User: How can a nanobody grip a site where greasy and polar side chains mingle along strands, between a helix and a loop carrying an acidic residue? The target is a group-specific protein from Bacillales.

Target sequence: MSNTLQGNIITGVFDAEASAFEIQKVKSFSTQSVLNKHQCETLYNYLLLHEEDEGGQIITLYDQMPLMLTRQEICSLKKDLENIKKLYQ

Starting nanobody: ELQLVESGGGLVQAGGSLTVSCAASGRTLSDFHMGWSRQAPGKERELVAIILSSGSLFYADTVKGRFTISRDNAKNTLYLQMNSLKPEDTAMYYCAALFTLETGESYWGQGTQVTVSG

Expert: It has to cover nonpolar surface without stranding polar groups away from water. All structures and binding outcomes here are computed predictions, not assay measurements.

Initially, Phe99 in the binder's CDR3 lies against target Thr42, Leu43, Tyr46 and Ile59, and its backbone hydrogen-bonds to target Thr60. CDR2 covers target Met65 and Pro66. Numbering is sequential along each chain, and residues not marked as the target's are the binder's.

User: What does p.Ser53Arg do?

Expert: It scores level with the parent sequence, meaning the best design so far. In CDR2, Ser53 has no steady contact, while arginine forms a salt bridge with target Asp63. His33 also gains contact there, but Arg45 loses target Met68. Serine stays.

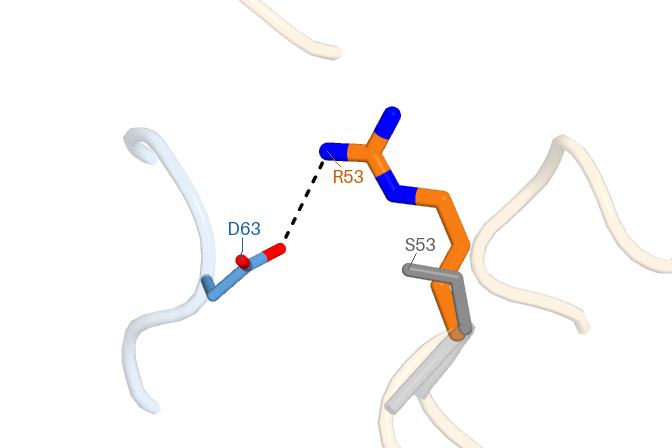
The mutation p.Ser53Arg beside target Asp63, with the old side chain gray, the new one orange and target residues blue. The close-ups each come from a single predicted structure, whose polar contacts are dashed; the text goes by what most predictions agree on, which may be fewer bonds.

User: And p.Ser54Thr next door?

Expert: Predicted binding is essentially unchanged, so serine stays. Neither side chain steadily touches the target, and the added methyl appears to have nothing to cover.

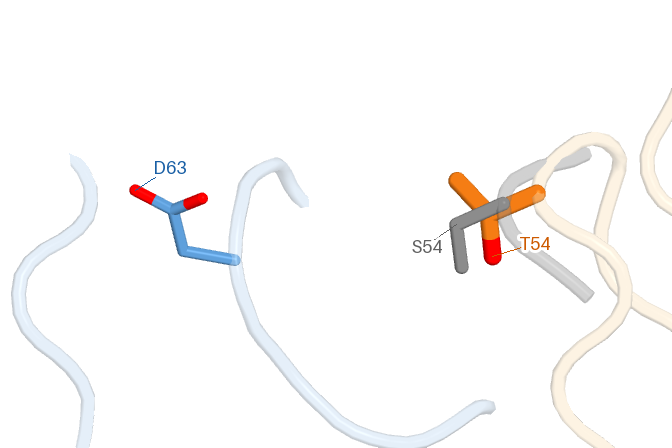
The mutation p.Ser54Thr with target Asp63.

User: What about p.Leu101Lys?

Expert: It is expected to reduce affinity sharply. Leu101 in CDR3 nestles against target Leu35, Gln39 and Leu61, whereas the lysine design cannot be placed reliably. Burying a charge in this largely nonpolar patch is probably costly.

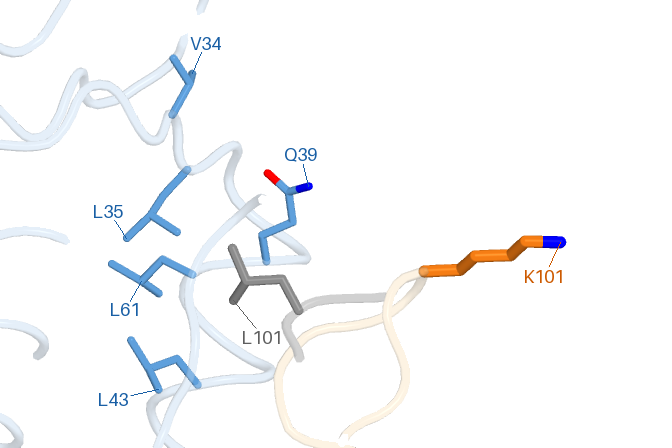
The mutation p.Leu101Lys overlaid on the parent's pose, with target Leu35, Gln39 and Leu61.

User: How does p.Leu52Phe fare?

Expert: This design is predicted to bind better and becomes the parent sequence. Leu52 in CDR2 grazes target Asp63, and phenylalanine brushes target Thr60 and Gln64. Such light contacts do not clearly explain the gain.

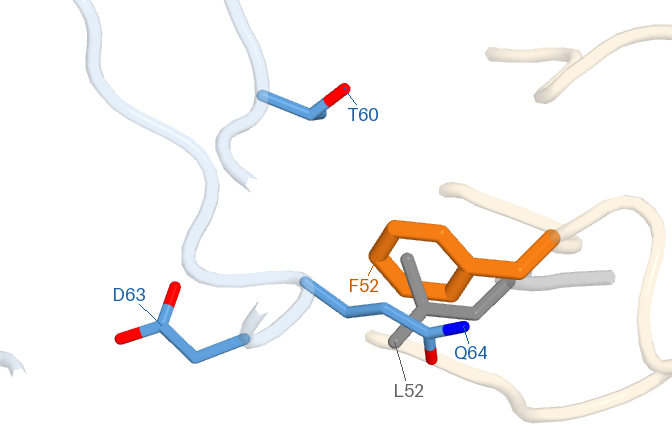
The mutation p.Leu52Phe with target Thr60, Asp63 and Gln64.

User: What happens with p.Ile50Val?

Expert: It is expected neither to help nor to hurt. Both CDR2 side chains rest on target Pro66, and Phe52 now joins in, perhaps offsetting the lost carbon. Isoleucine stays.

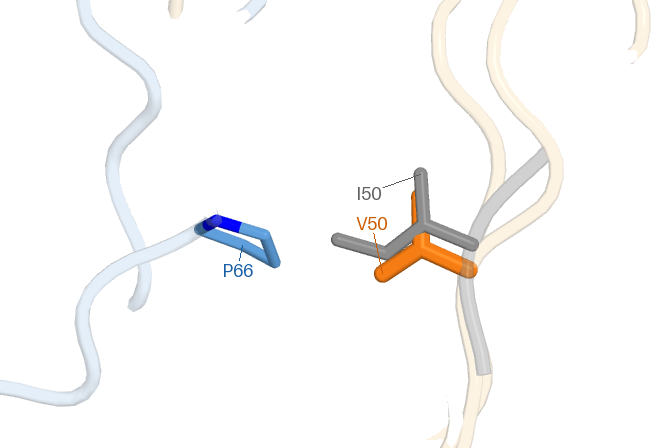
The mutation p.Ile50Val with target Pro66.

User: And p.His33Leu, in CDR1?

Expert: That scores below the parent sequence. Leucine presses on target Thr60, which histidine only skims in this parent, and Arg45 gains a backbone hydrogen bond with target Gly55. Despite the added contact, a nonpolar neighbor may suit the threonine's hydroxyl poorly.

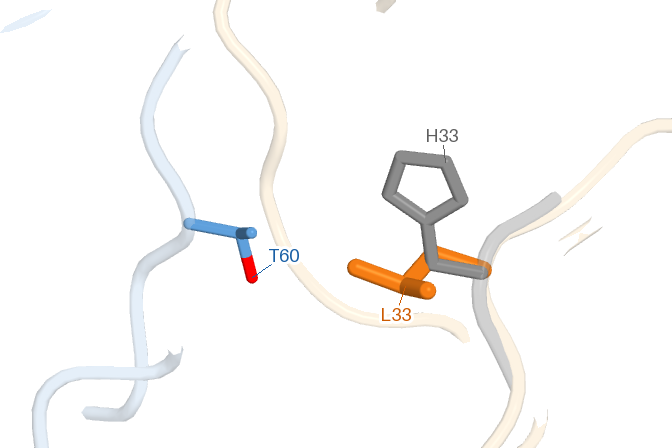
The mutation p.His33Leu with target Thr60.

User: What does p.Phe52Gly do?

Expert: It is predicted to diminish binding. The ring's light contacts with target Thr60 and Gln64 vanish, and Phe99 loses a backbone hydrogen bond to that threonine. The ring may therefore help seat CDR3.

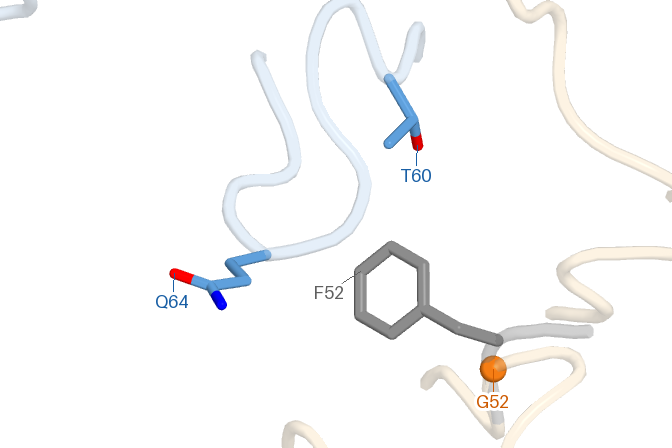
The mutation p.Phe52Gly with target Thr60 and Gln64.

User: How about p.Thr100Ser, in CDR3?

Expert: It scores about the same, so threonine stays. Either residue just grazes target Thr60. Phe52 settles onto that residue and Arg45 hydrogen-bonds to the backbone of target Gly55, without evident benefit.

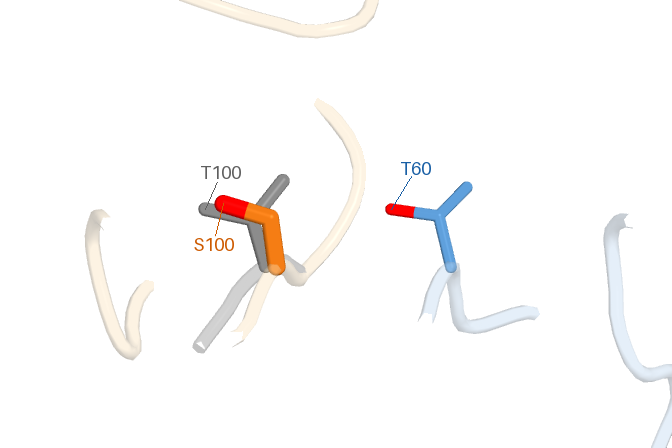
The mutation p.Thr100Ser with target Thr60.

User: And p.Phe52Asn?

Expert: This mutation is expected to hurt. The small amide makes no steady contact where the ring reaches target Thr60 and Gln64, and Phe99 again loses a backbone hydrogen bond to target Thr60.

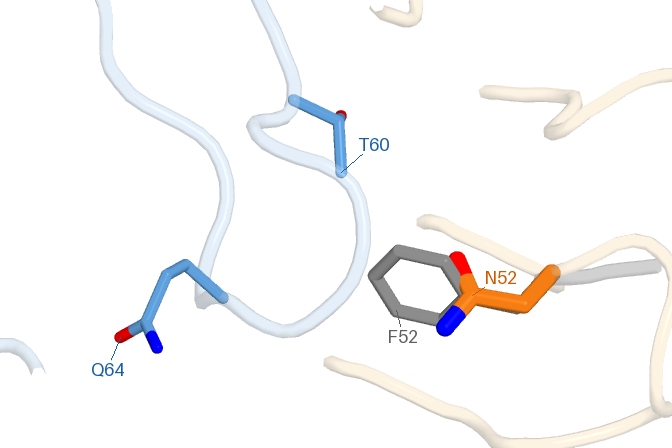
The mutation p.Phe52Asn with target Thr60 and Gln64.

User: What comes of p.Gly104Tyr?

Expert: The design is predicted to bind far worse. Gly104 in CDR3 lightly touches target Thr42 and Tyr46. Tyrosine leans on target Thr42, while Phe99 loses that contact and Leu101 loses target Gln39. The added bulk seems to push the loop off the helix.

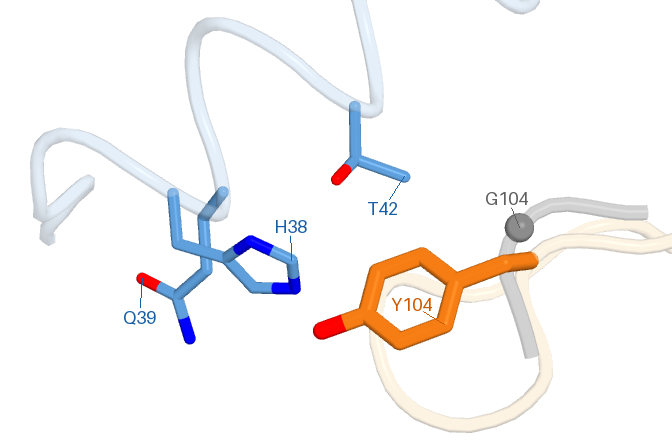
The mutation p.Gly104Tyr with target His38, Gln39 and Thr42.

User: What about p.Thr100Val?

Expert: Valine is expected to reduce affinity. It skims target Thr60 as threonine does, and Leu101 even gains target Leu43, so the contacts leave the loss unexplained. The hydroxyl, here replaced by a methyl, may matter.

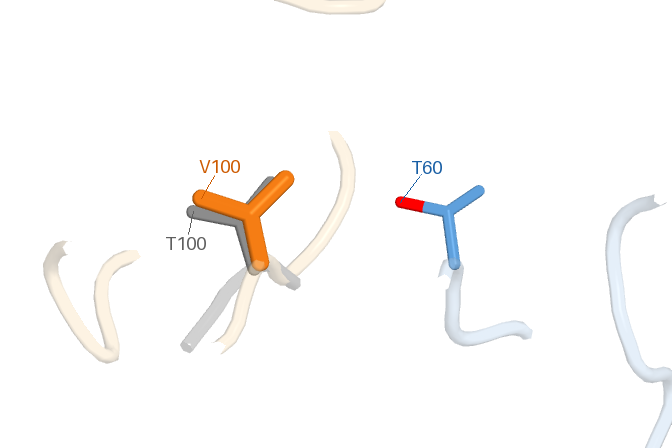
The mutation p.Thr100Val with target Thr60.

User: What is the effect of p.Glu105Arg?

Expert: Expected affinity stays about the same. Both CDR3 side chains only brush target Tyr46, suggesting that the sign of the charge matters little here. Glutamate stays.

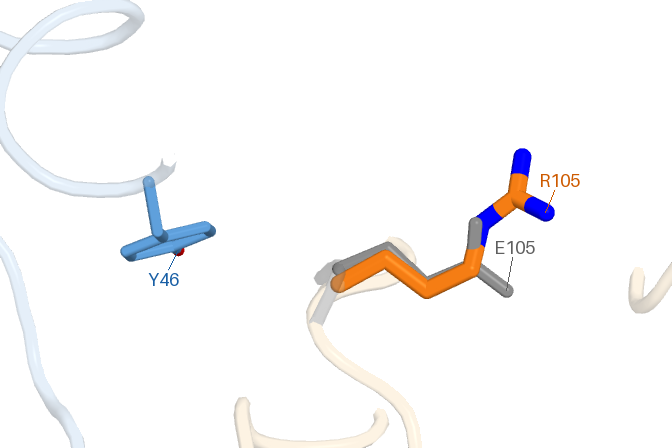
The mutation p.Glu105Arg with target Tyr46.

User: How does p.Phe52Gln compare?

Expert: It scores below the parent sequence. Glutamine grazes target Asp63 and Gln64 but gives up the ring's touch on target Thr60, and a Phe99 backbone hydrogen bond to that threonine goes too.

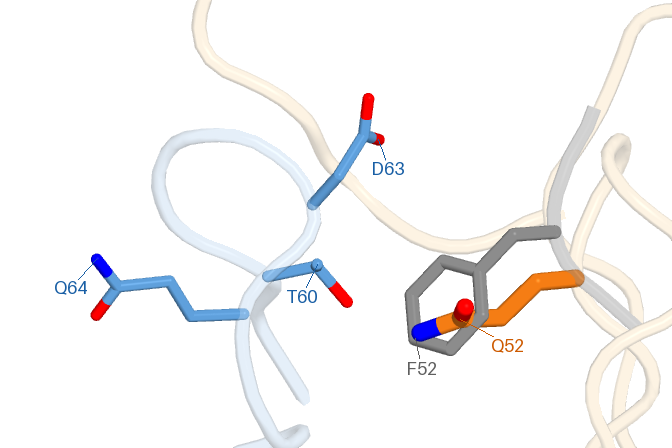
The mutation p.Phe52Gln with target Thr60, Asp63 and Gln64.

User: And p.Phe52His?

Expert: Histidine is predicted to diminish binding. It keeps the faint contacts with target Thr60 and Gln64, yet the same Phe99 hydrogen bond is lost. A smaller, more polar ring apparently cannot stand in for phenylalanine.

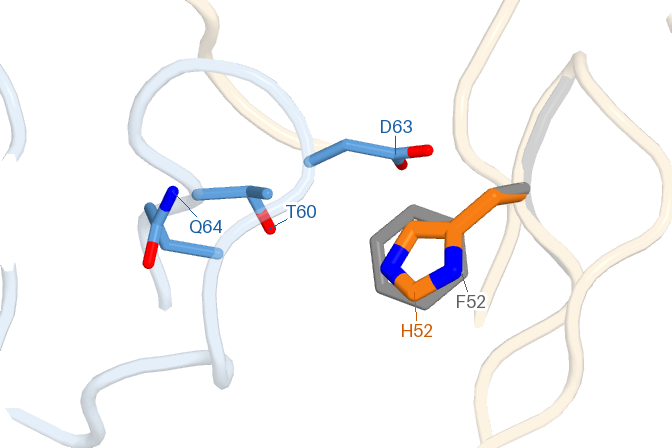
The mutation p.Phe52His with target Thr60, Asp63 and Gln64.

User: What happens with p.Phe99Ile?

Expert: This design is predicted to bind worse. Isoleucine keeps target Tyr46 and Ile59 but loses target Thr42 and Leu43, along with the backbone hydrogen bonds to target Thr60. Without the ring, CDR3 seems to slip. Ser106 no longer hydrogen-bonds to target Tyr46, and Leu101 trades target Leu35 for Leu43. New backbone hydrogen bonds from Leu101 to target Thr42 and from Glu102 to target His38 apparently do not compensate.

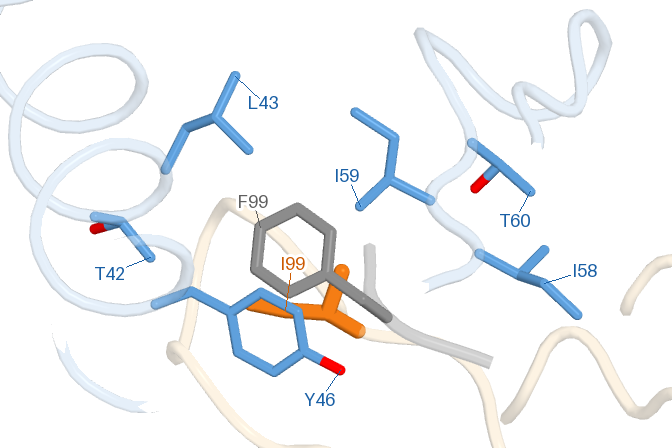
The mutation p.Phe99Ile with target Thr42, Leu43, Tyr46, Ile59 and Thr60.

User: What does p.Ser56Ile do?

Expert: It leaves predicted binding much as it is. Ser56 in CDR2 has no steady partner, and isoleucine only just reaches target Gln64, probably burying little surface. Serine stays.

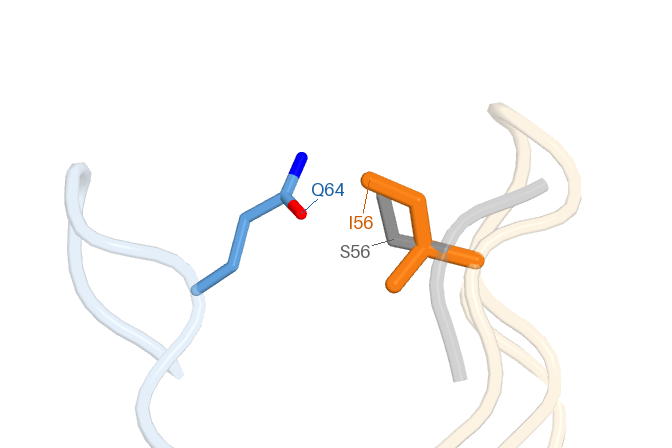
The mutation p.Ser56Ile with target Gln64.

User: How about p.His33Asn?

Expert: It is expected to enhance affinity and joins the parent sequence. Asparagine turns histidine's glancing contact with target Thr60 into a hydrogen bond. Phe52 also closes onto that threonine, and Ser54 hydrogen-bonds to target Asp63. Given leucine's result, polar pairing seems more useful here than nonpolar contact.

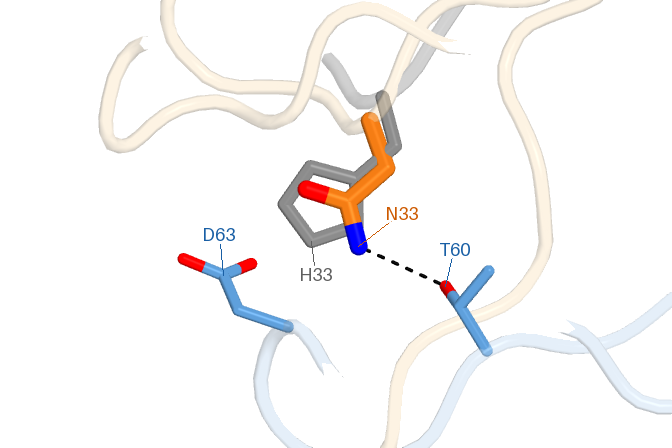
The mutation p.His33Asn with target Thr60 and Asp63.

User: And p.Thr100Ser on this parent?

Expert: This time it scores above the parent sequence and is carried forward. Serine, like threonine, only skims target Thr60, so the contacts do not explain the gain. Since the same mutation is neutral alongside His33, its benefit may depend on Asn33.

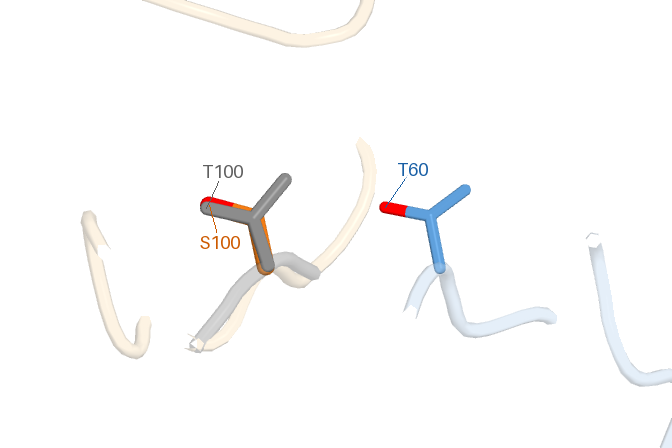
The mutation p.Thr100Ser with target Thr60.

User: What about p.Phe52Arg?

Expert: Arginine is expected to hurt. In this parent, Phe52 lies against target Thr60 and Asp63. Arginine keeps the latter contact and hydrogen-bonds to the backbone of target Gln64, while Ser56 gains a hydrogen bond to target Asp63. These additions seem not to repay the loss of the ring on the threonine.

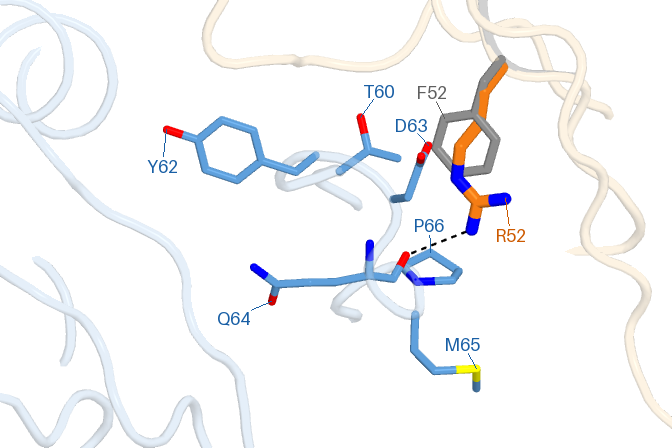
The mutation p.Phe52Arg with target Thr60, Asp63 and Gln64.

User: Which design ranks highest overall?

Expert: The one combining p.His33Asn, p.Leu52Phe and p.Thr100Ser. It is predicted to bind far better than the start, and its interface is modelled with confidence.

Final nanobody: ELQLVESGGGLVQAGGSLTVSCAASGRTLSDFNMGWSRQAPGKERELVAIIFSSGSLFYADTVKGRFTISRDNAKNTLYLQMNSLKPEDTAMYYCAALFSLETGESYWGQGTQVTVSG

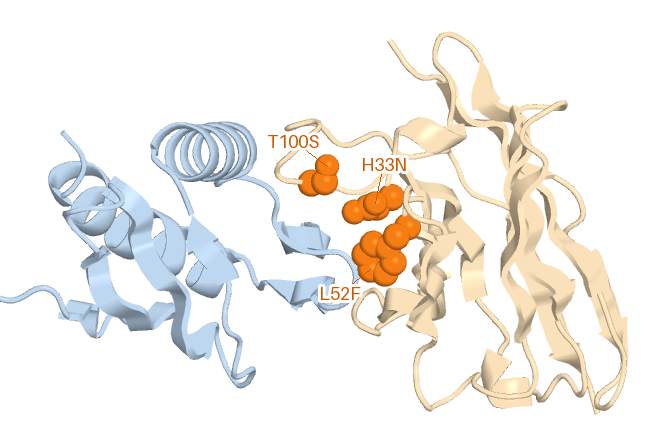
The whole final complex, with the target pale blue, the binder pale orange and the side chains that differ from the start as orange spheres.

User: What does this target want from a binder?

Expert: The predictions favor a nonpolar CDR3 anchor, with aromatic Phe99 between the target's helix and strand and Leu101 against target Leu35 and Leu61. Around target Thr60, they favor backbone pairing from Phe99, a hydrogen-bonding asparagine at 33, phenylalanine at 52 and a small hydroxyl-bearing residue at 100. Leu47, Ile50, Phe58, Leu98 and Trp108 together cover target Ile58 and Pro66.

They disfavor lysine at 101 and bulk at 104 most strongly, followed by loss of the phenylalanine at 52 or 99 and aliphatic replacements at 33 or 100. The mutations at 50, 53, 54, 56 and 105 make little predicted difference, even when one adds a salt bridge.